# Mutating a nanobody against a DeoR-family transcriptional regulator

The nanobody covers a surface made of a partly hydrophobic helix, the neighbouring strands and an acidic C-terminal tail. This surface belongs to a DeoR-family transcriptional regulator from Sulfobacillus thermosulfidooxidans.

Target sequence: MNQDLRRARIVDIIMKNSAVKVEELAHELHASLATIRRDLTYLEKQGQILRTFGGAVSVPSSTELSLQKRALTHLEAKNRIAQASLPLLLTSQSVILDAGTTTGCLARLIPNDVSLTVITNGLNILMDLAYQDQIDLIALGGSLRHLNQAFIGDSAIMQLQTYHVDTCFLGAFGLDPGVGLTSPTAPQAYLKRKMAEAANKVYILADSSKFSVSFPHVTPLPHGVTVITEKAVDSTTAKKFHDRHWNIVSAAEFVDANHEGSA

Starting nanobody: QWQLVESGGGLVQAGGSLRLSCTASGRTISDSMIGWYRQTAGNEREWVAFIFGSGVTDYADSVKGRFTISRDNAKNTVYLQMNSLKPEDTAVYYCARITARDGRGTLYYYWGQGTPVTVSS

Modelled complex:
Amino acid sequence: MNQDLRRARIVDIIMKNSAVKVEELAHELHASLATIRRDLTYLEKQGQILRTFGGAVSVPSSTELSLQKRALTHLEAKNRIAQASLPLLLTSQSVILDAGTTTGCLARLIPNDVSLTVITNGLNILMDLAYQDQIDLIALGGSLRHLNQAFIGDSAIMQLQTYHVDTCFLGAFGLDPGVGLTSPTAPQAYLKRKMAEAANKVYILADSSKFSVSFPHVTPLPHGVTVITEKAVDSTTAKKFHDRHWNIVSAAEFVDANHEGSA
Amino acid sequence: QWQLVESGGGLVQAGGSLRLSCTASGRTISDSMIGWYRQTAGNEREWVAFIFGSGVTDYADSVKGRFTISRDNAKNTVYLQMNSLKPEDTAVYYCARITARDGRGTLYYYWGQGTPVTVSS
Repeated sequence: MNQDLRRARIVDIIMKNSAVKVEELAHELHASLATIRRDLTYLEKQGQILRTFGGAVSVPSSTELSLQKRALTHLEAKNRIAQASLPLLLTSQSVILDAGTTTGCLARLIPNDVSLTVITNGLNILMDLAYQDQIDLIALGGSLRHLNQAFIGDSAIMQLQTYHVDTCFLGAFGLDPGVGLTSPTAPQAYLKRKMAEAANKVYILADSSKFSVSFPHVTPLPHGVTVITEKAVDSTTAKKFHDRHWNIVSAAEFVDANHEGSA
Repeated sequence: QWQLVESGGGLVQAGGSLRLSCTASGRTISDSMIGWYRQTAGNEREWVAFIFGSGVTDYADSVKGRFTISRDNAKNTVYLQMNSLKPEDTAVYYCARITARDGRGTLYYYWGQGTPVTVSS
């Protein structure tokens, strides 16, 4: 069994059982204890599991999906969020687009006749904008995190410190309003913090499924952040965001239904 | 059909105040995203403020702290209260209902006719 297939199998086993021992994994996968320990160290570094004494447990809220799978998950919600965010992006001369599929939906909506400076660490966003020569496209480099196709690390942070932009659009892995913006790994959470610090305005683009999800690493954000989501938010959830001094806006107010006149 | 009509513009001394109104007829705008924009001759329209149906507001940095956007749903009207006016606030002010159609990437801006504001030094 190759390393990638074995590691995917380990994640599946942990998700089904919530917790496992190294010996159990070694037995089931016909691998040495040393091999399994290396796999668990790698998977923890990627934020897919949490190590325990002698084993591993599932991440408390969920396992991180790949970028490709997330791109197909809640697609209508992400498109609506992107549509509602486009007029906000168009108020700016310079933006940061955080890596992600919802921010990727926004990037694809940028009109081809709009001049804009775009800074991003998202490989998908770089590829989508690469042929739009009216965009001053700035790549944040660094280490590529393969699972979500994002550049992270000290190089990206150092580069980001040389910029100040009008608006930052952050993606979210978890956005439980009682906890805030959370990520599977510390480098991801830290980079999002630095993106927010580089901008005058901060928006978080998150479909409502993120409101029941948290990951171990919190990104602290200032007052005045606005969350854009796809549908109306109940009063309890809205109150929790307001207690954080964040705004929340529903894209549902934004999209008109098509009507007759198109026979 | 429906339309947006701006009013309340005029001539004012620097440091003064004006309240602009954006009133809709033929459509309720109480749940709509409404923006105020301004335009000087030879330039593109510049964003000033948004108000969302939820009541959440946002402002351009150049007007934050001086301008307040609000709505009166009973009058089907959105206001822009402009305080501490400066000569650089001189422009024609437009309100817009901003929307998209489901399944499309195109924004639709439904503009009013505009109301001129002149701030003298």

Numbering is sequential along each chain and follows no antibody scheme. At the start, binder M33, I98 and L107 gather around target P87 and F254. CDR2 lies over target L88, T91 and the strands, while CDR3 hydrogen-bonds to the backbone of the tail.

Structures and outcomes here are all computed, with each effect judged from a predicted interface and nothing measured at the bench. A script chooses the mutations, and each design is built from and compared with the best so far, called the reference.

## Design 1: F52→L/D58→N

This CDR2 pair is predicted to be very harmful. In the reference, F52 rests on target L88 and V249, and D58 forms a salt bridge with target K201 and a hydrogen bond with Y203. The variant cannot be placed reliably. Losing the ring, the charge or both could be responsible.

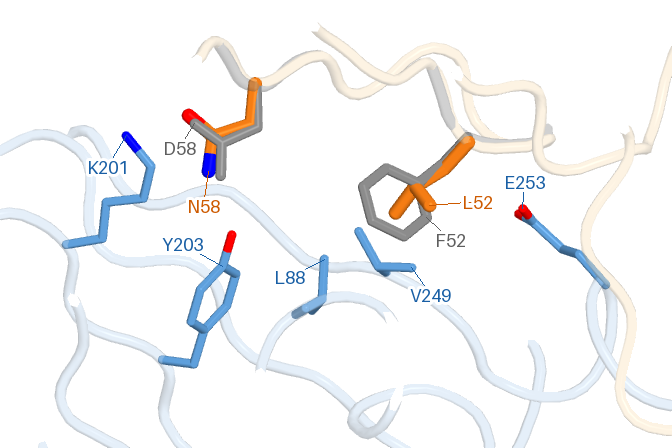
F52→L/D58→N overlaid on the reference pose, with old side chains gray, new ones orange, and target L88, K201, Y203 and V249 blue. Throughout, dashed lines are the polar contacts of just the one model drawn; the text follows the consensus of the predictions, so the two can differ.

## Design 2: G55→V/D102→I

These mutations are predicted to be harmless, but bring no gain and are not kept. In CDR2, V55 reaches target N247, where glycine had no stable contact. In CDR3, I102 still touches target V255 but gives up the salt bridge to R80 and the backbone bond to D256. A gain and a loss may be cancelling.

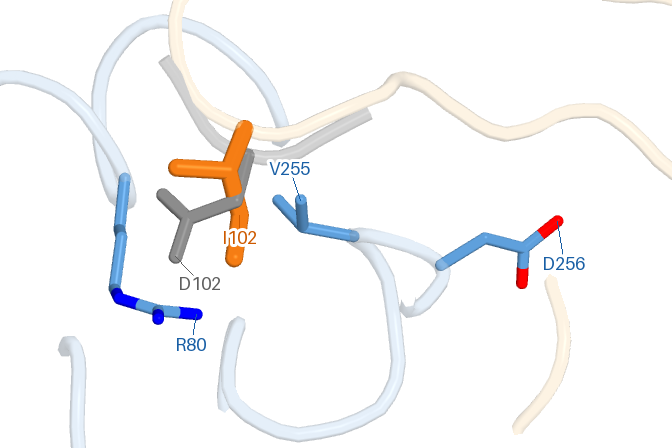
D102→I beside target R80, V255 and D256.

## Design 3: Y109→F

Removing this CDR3 hydroxyl is strongly harmful in the prediction. Y109 only grazes target P87 and L90, and F109 has no lasting contact. So small a difference does not explain so large an effect.

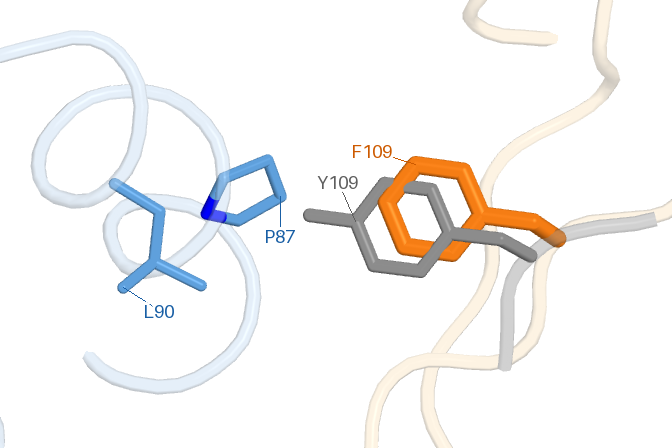
Y109→F near target P87 and L90.

## Design 4: F52→V/I98→L

The predicted effect is severely harmful, and no dependable pose emerges. V52 may be too short to replace the ring against target L88 and V249, while L98 reshapes a CDR3 side chain that lay against target P87 and F254. Their effects cannot be separated.

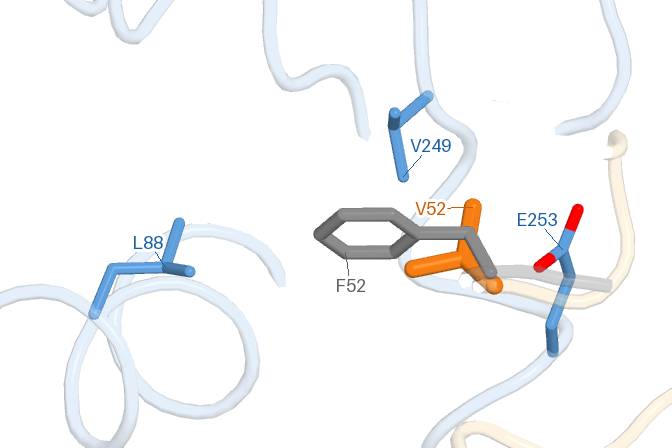
F52→V overlaid on the reference pose, with target L88, V249 and E253.

## Design 5: Y110→R

This CDR3 mutation is predicted to be helpful, and the design becomes the reference. Y110 had no stable partner, whereas R110 brushes target E260 and G261. Elsewhere, binder W2 gains a hydrogen bond and binder R27 a salt bridge to target E260, and binder Y108 meets target H259. The added positive charge plausibly helps draw in the acidic tail.

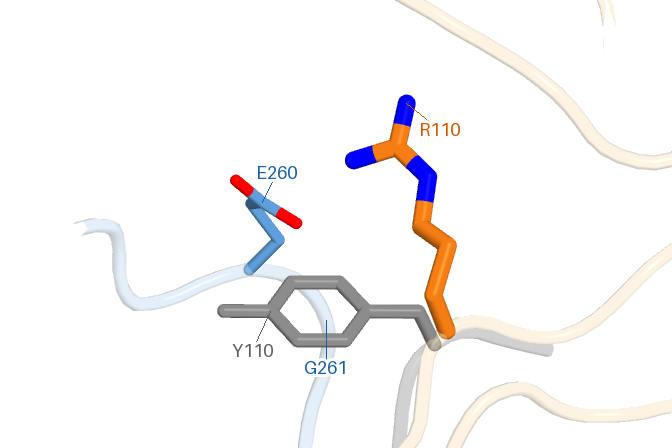
Y110→R near target E260 and G261.

## Design 6: Y109→R

An arginine next to R110 is predicted to be very harmful. In the new reference, Y109 shares a backbone hydrogen bond with target S262, but the variant has no trustworthy placement. Arginine could make the same backbone bond, so the cause is unclear.

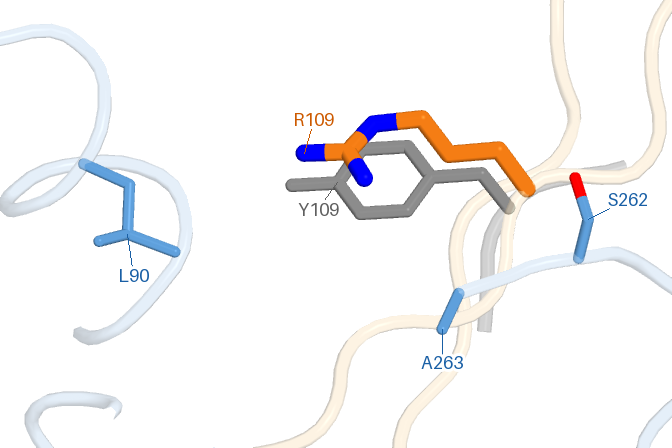
Y109→R with target L90, S262 and A263.

## Design 7: T99→S/R101→Q

Together these CDR3 mutations are predicted to be helpful, and both are carried forward. In the outgoing reference T99 simply leans on target D256, whereas S99 hydrogen-bonds to it. Q101 keeps the backbone bond to target Q83 and still touches H259, though without arginine's hydrogen bond. Binder Y109 loses its bond to target S262. Smaller polar residues may fit the tail better, but neither mutation is tested alone.

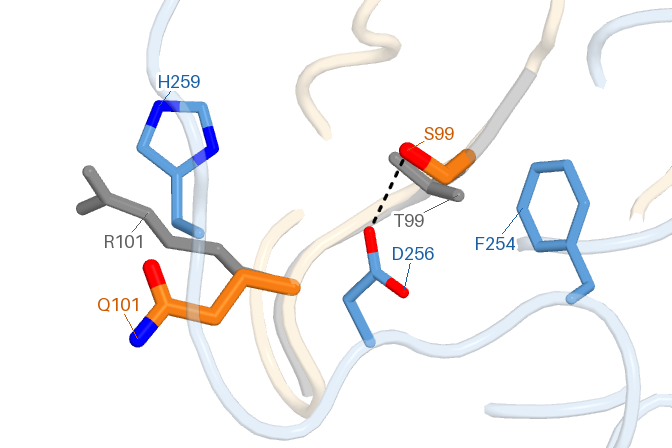
T99→S/R101→Q with target F254, D256 and H259.

## Design 8: Y109→R

On the updated reference, this mutation is again predicted to be highly harmful. R109 trades tyrosine's light touch on target P87 and L90 for a backbone bond to S262, and binder T106 and Y108 gain contacts at the tail's end. However, binder S99 loses its bond to target D256, and framework W47 leaves target K201. Those losses may outweigh the gains.

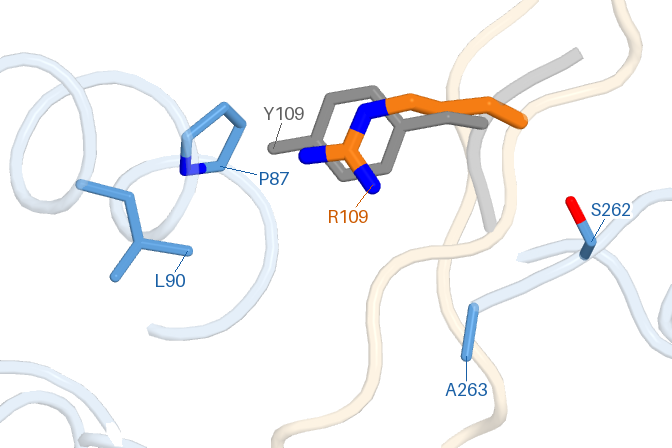
Y109→R among target P87, L90, S262 and A263.

## Design 9: G55→V/Y109→R

This combination is helpful in the prediction and becomes the reference. R109 again bonds to the backbone of target S262, and V55 takes over target N247 from binder V56, which gains target Y203. Binder F52 moves from target L88 to A84, and binder R27 gains a salt bridge to target E253.

Only V55 distinguishes this design from design 8, so it accounts for the turnaround in this background, perhaps by seating CDR2 more firmly. A mutation's value can depend on a residue in another loop.

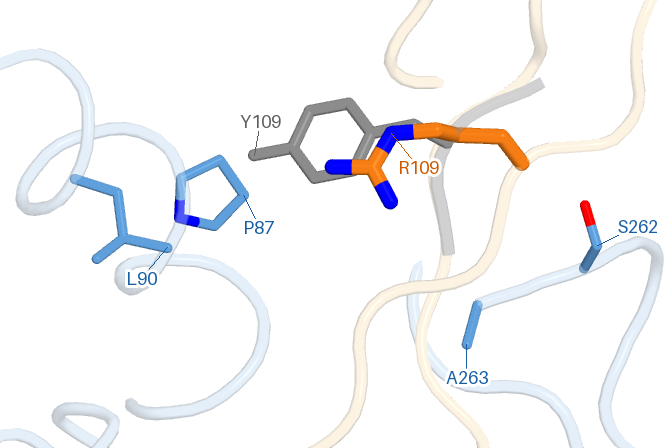
Y109→R in design 9, with target P87, L90, S262 and A263.

## Design 10: L107→H/R110→G

Changing these CDR3 residues is predicted to be very harmful and leaves the pose uncertain. Histidine brings polarity to where leucine nestled against target L86, P87 and F254, while glycine removes the charge near target E260. Either could matter.

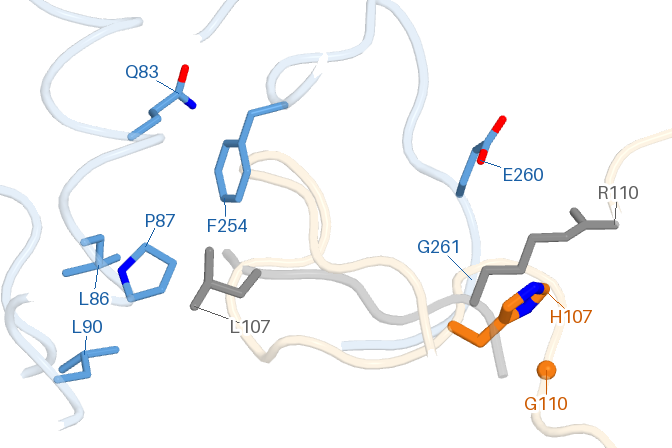
L107→H/R110→G overlaid on the reference pose, with target L86, P87, F254 and E260.

## Design 11: L107→W

Tryptophan here is predicted to be strongly harmful. It keeps target L86 and reaches L90, but abandons P87 and F254, which suggests the ring is too bulky for leucine's niche. Binder F50 also loses target P87, and binder R97 loses its salt bridge to target E260.

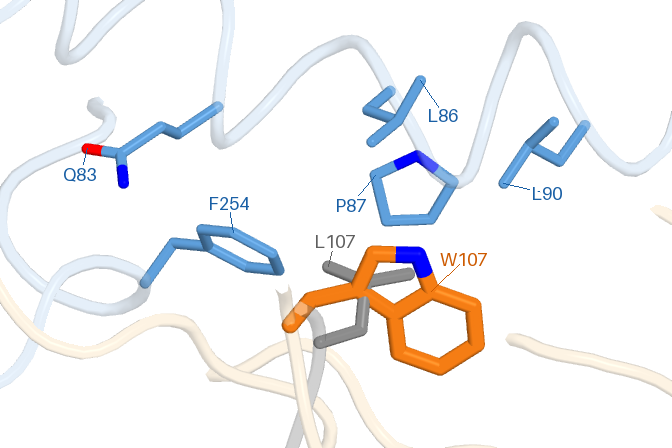
L107→W with target L86, P87, L90 and F254.

## Design 12: F50→Y/R109→L

The pair comes out as harmful in the prediction. In CDR2, Y50 retains target L88 and T91 but not P87, possibly because a hydroxyl suits this nonpolar spot poorly. L109 loses the backbone bond to target S262, and binder Q101 and T106 release target A257 and A263, respectively. Neither mutation can be singled out.

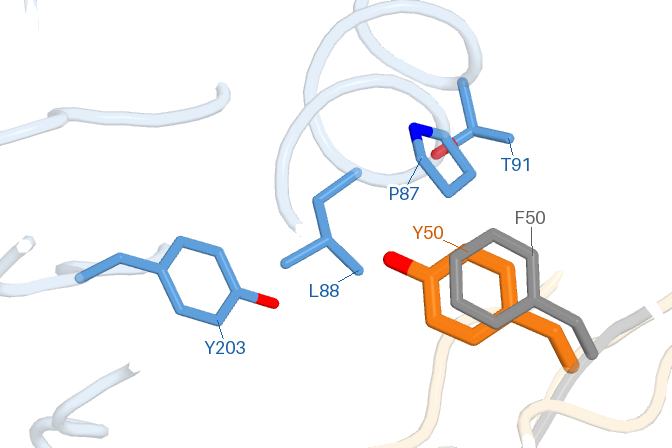
F50→Y beside target P87, L88, T91 and Y203.

## Design 13: V56→A/R110→Y

This design is predicted to be very harmful. V56 in CDR2 sat against target Y203 and T226, while the shorter alanine only skims T226 and V249. Y110 hydrogen-bonds to target D256 and H259, yet binder R27 and R97 lose their salt bridges to target E260. The new bonds apparently cannot repay the lost packing and charge pairing.

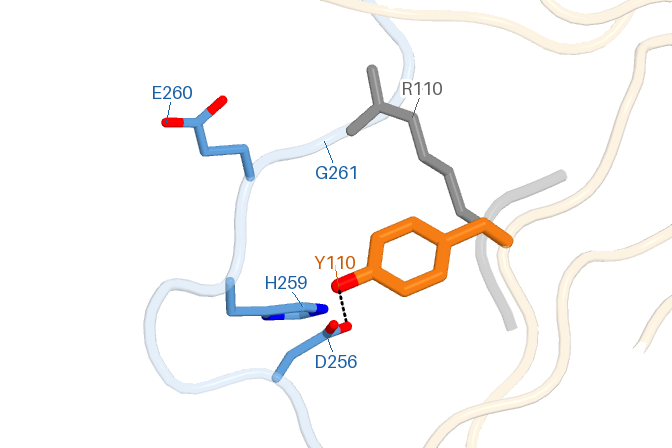
R110→Y with target D256, H259, E260 and G261.

## Design 14: I98→V

Trimming this side chain by one carbon is predicted to be harmful. Both residues touch target F254, but with valine, binder F50 loses target P87. Isoleucine may help support the surrounding hydrophobic cluster.

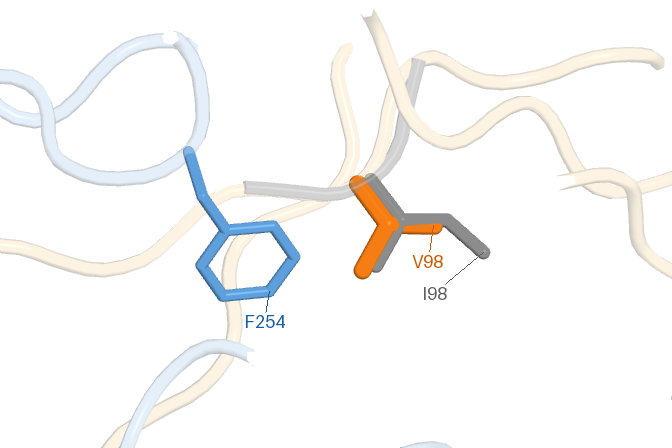
I98→V against target F254.

## Design 15: S99→M/R109→N

The computed effect is severely harmful. M99 touches target V255 but lacks the hydroxyl that bonded to D256, and N109 no longer holds target S262. Binder R27 also loses its salt bridges to target E253 and E260. A looser hold on the tail is the likely cause, with each mutation's share unknown.

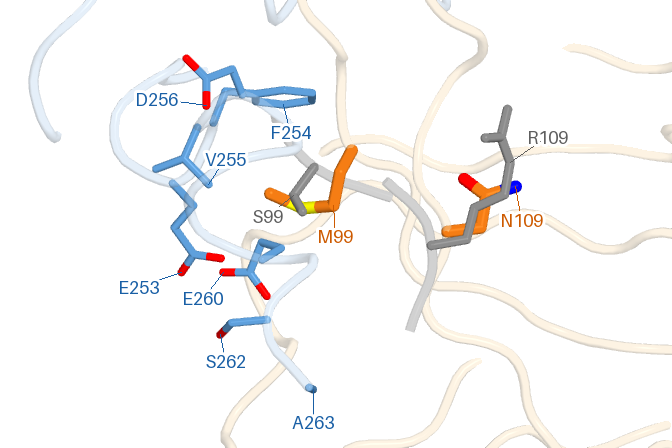
S99→M/R109→N with target E253, V255, D256, E260 and S262.

## Design 16: I98→K/Q101→Y

These mutations are predicted to be highly harmful, and the nanobody shifts on the target. K98 touches target P87 as well as F254, putting a charge in nonpolar surroundings. Y101 lies on the target helix at Q83, L86 and P87, giving up glutamine's contacts with tail residues A257, N258 and H259. Either change might drive the shift.

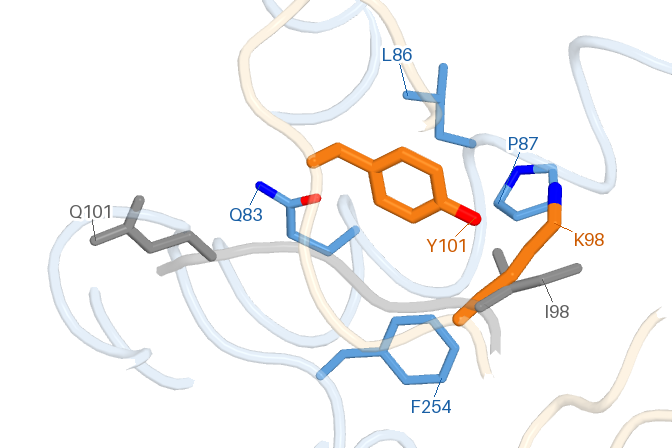
I98→K/Q101→Y, with the reference binder overlaid on the new pose, near target Q83, L86, P87 and F254.

## Design 17: R109→A

Alanine is predicted to be very harmful, although the backbone bond to target S262 survives. The losses lie elsewhere: binder F50 leaves target P87, and binder S99 and W111 lose hydrogen bonds to target D256 and S262, respectively. The side chain at 109 seems to act indirectly, in a way its own contacts do not reveal.

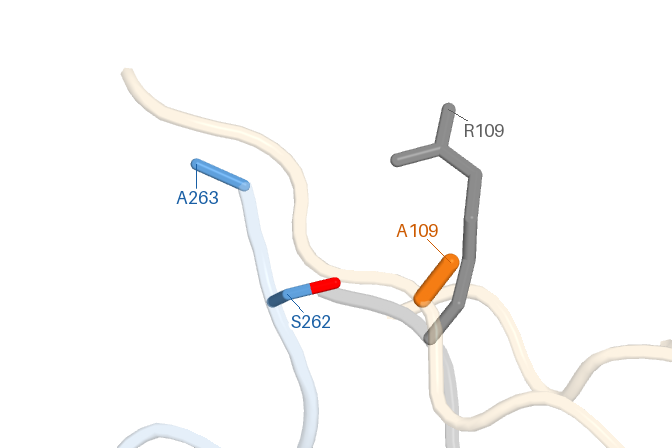
R109→A beside target S262 and A263.

## The final design

Design 9 is the best overall and is predicted to be far better than the start. It carries G55→V/T99→S/R101→Q/Y109→R/Y110→R.

Final nanobody: QWQLVESGGGLVQAGGSLRLSCTASGRTISDSMIGWYRQTAGNEREWVAFIFGSVVTDYADSVKGRFTISRDNAKNTVYLQMNSLKPEDTAVYYCARISAQDGRGTLYRRWGQGTPVTVSS

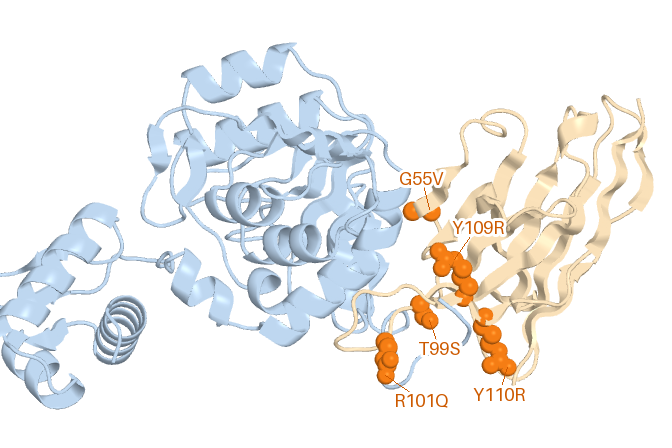
The final complex, with the target pale blue, the binder pale orange and the mutated side chains as orange spheres.

## What this target wants from a binder

The predictions favor closely fitted hydrophobic side chains over the target helix and F254, supplied by binder M33, F50, I98, A100 and L107. Size matters in both directions, since valine at 98 and tryptophan at 107 each fare worse. Over the strands, the favored designs keep an aromatic F52, a valine at 56 and an acidic D58 facing target K201, though these are never varied alone.

Along the acidic tail, the predictions favor basic residues at binder positions 27, 97 and 110, the polar pair S99 and Q101, and backbone pairing through A100 and D102. Binder position 109 depends on context: arginine is favored only alongside V55, and a backbone bond to target S262 is not enough by itself.

They argue against adding polarity to the hydrophobic cluster, shrinking the CDR2 side chains that cover the strands, and giving up salt bridges to the tail for new contacts elsewhere, although much of that evidence comes from paired mutations.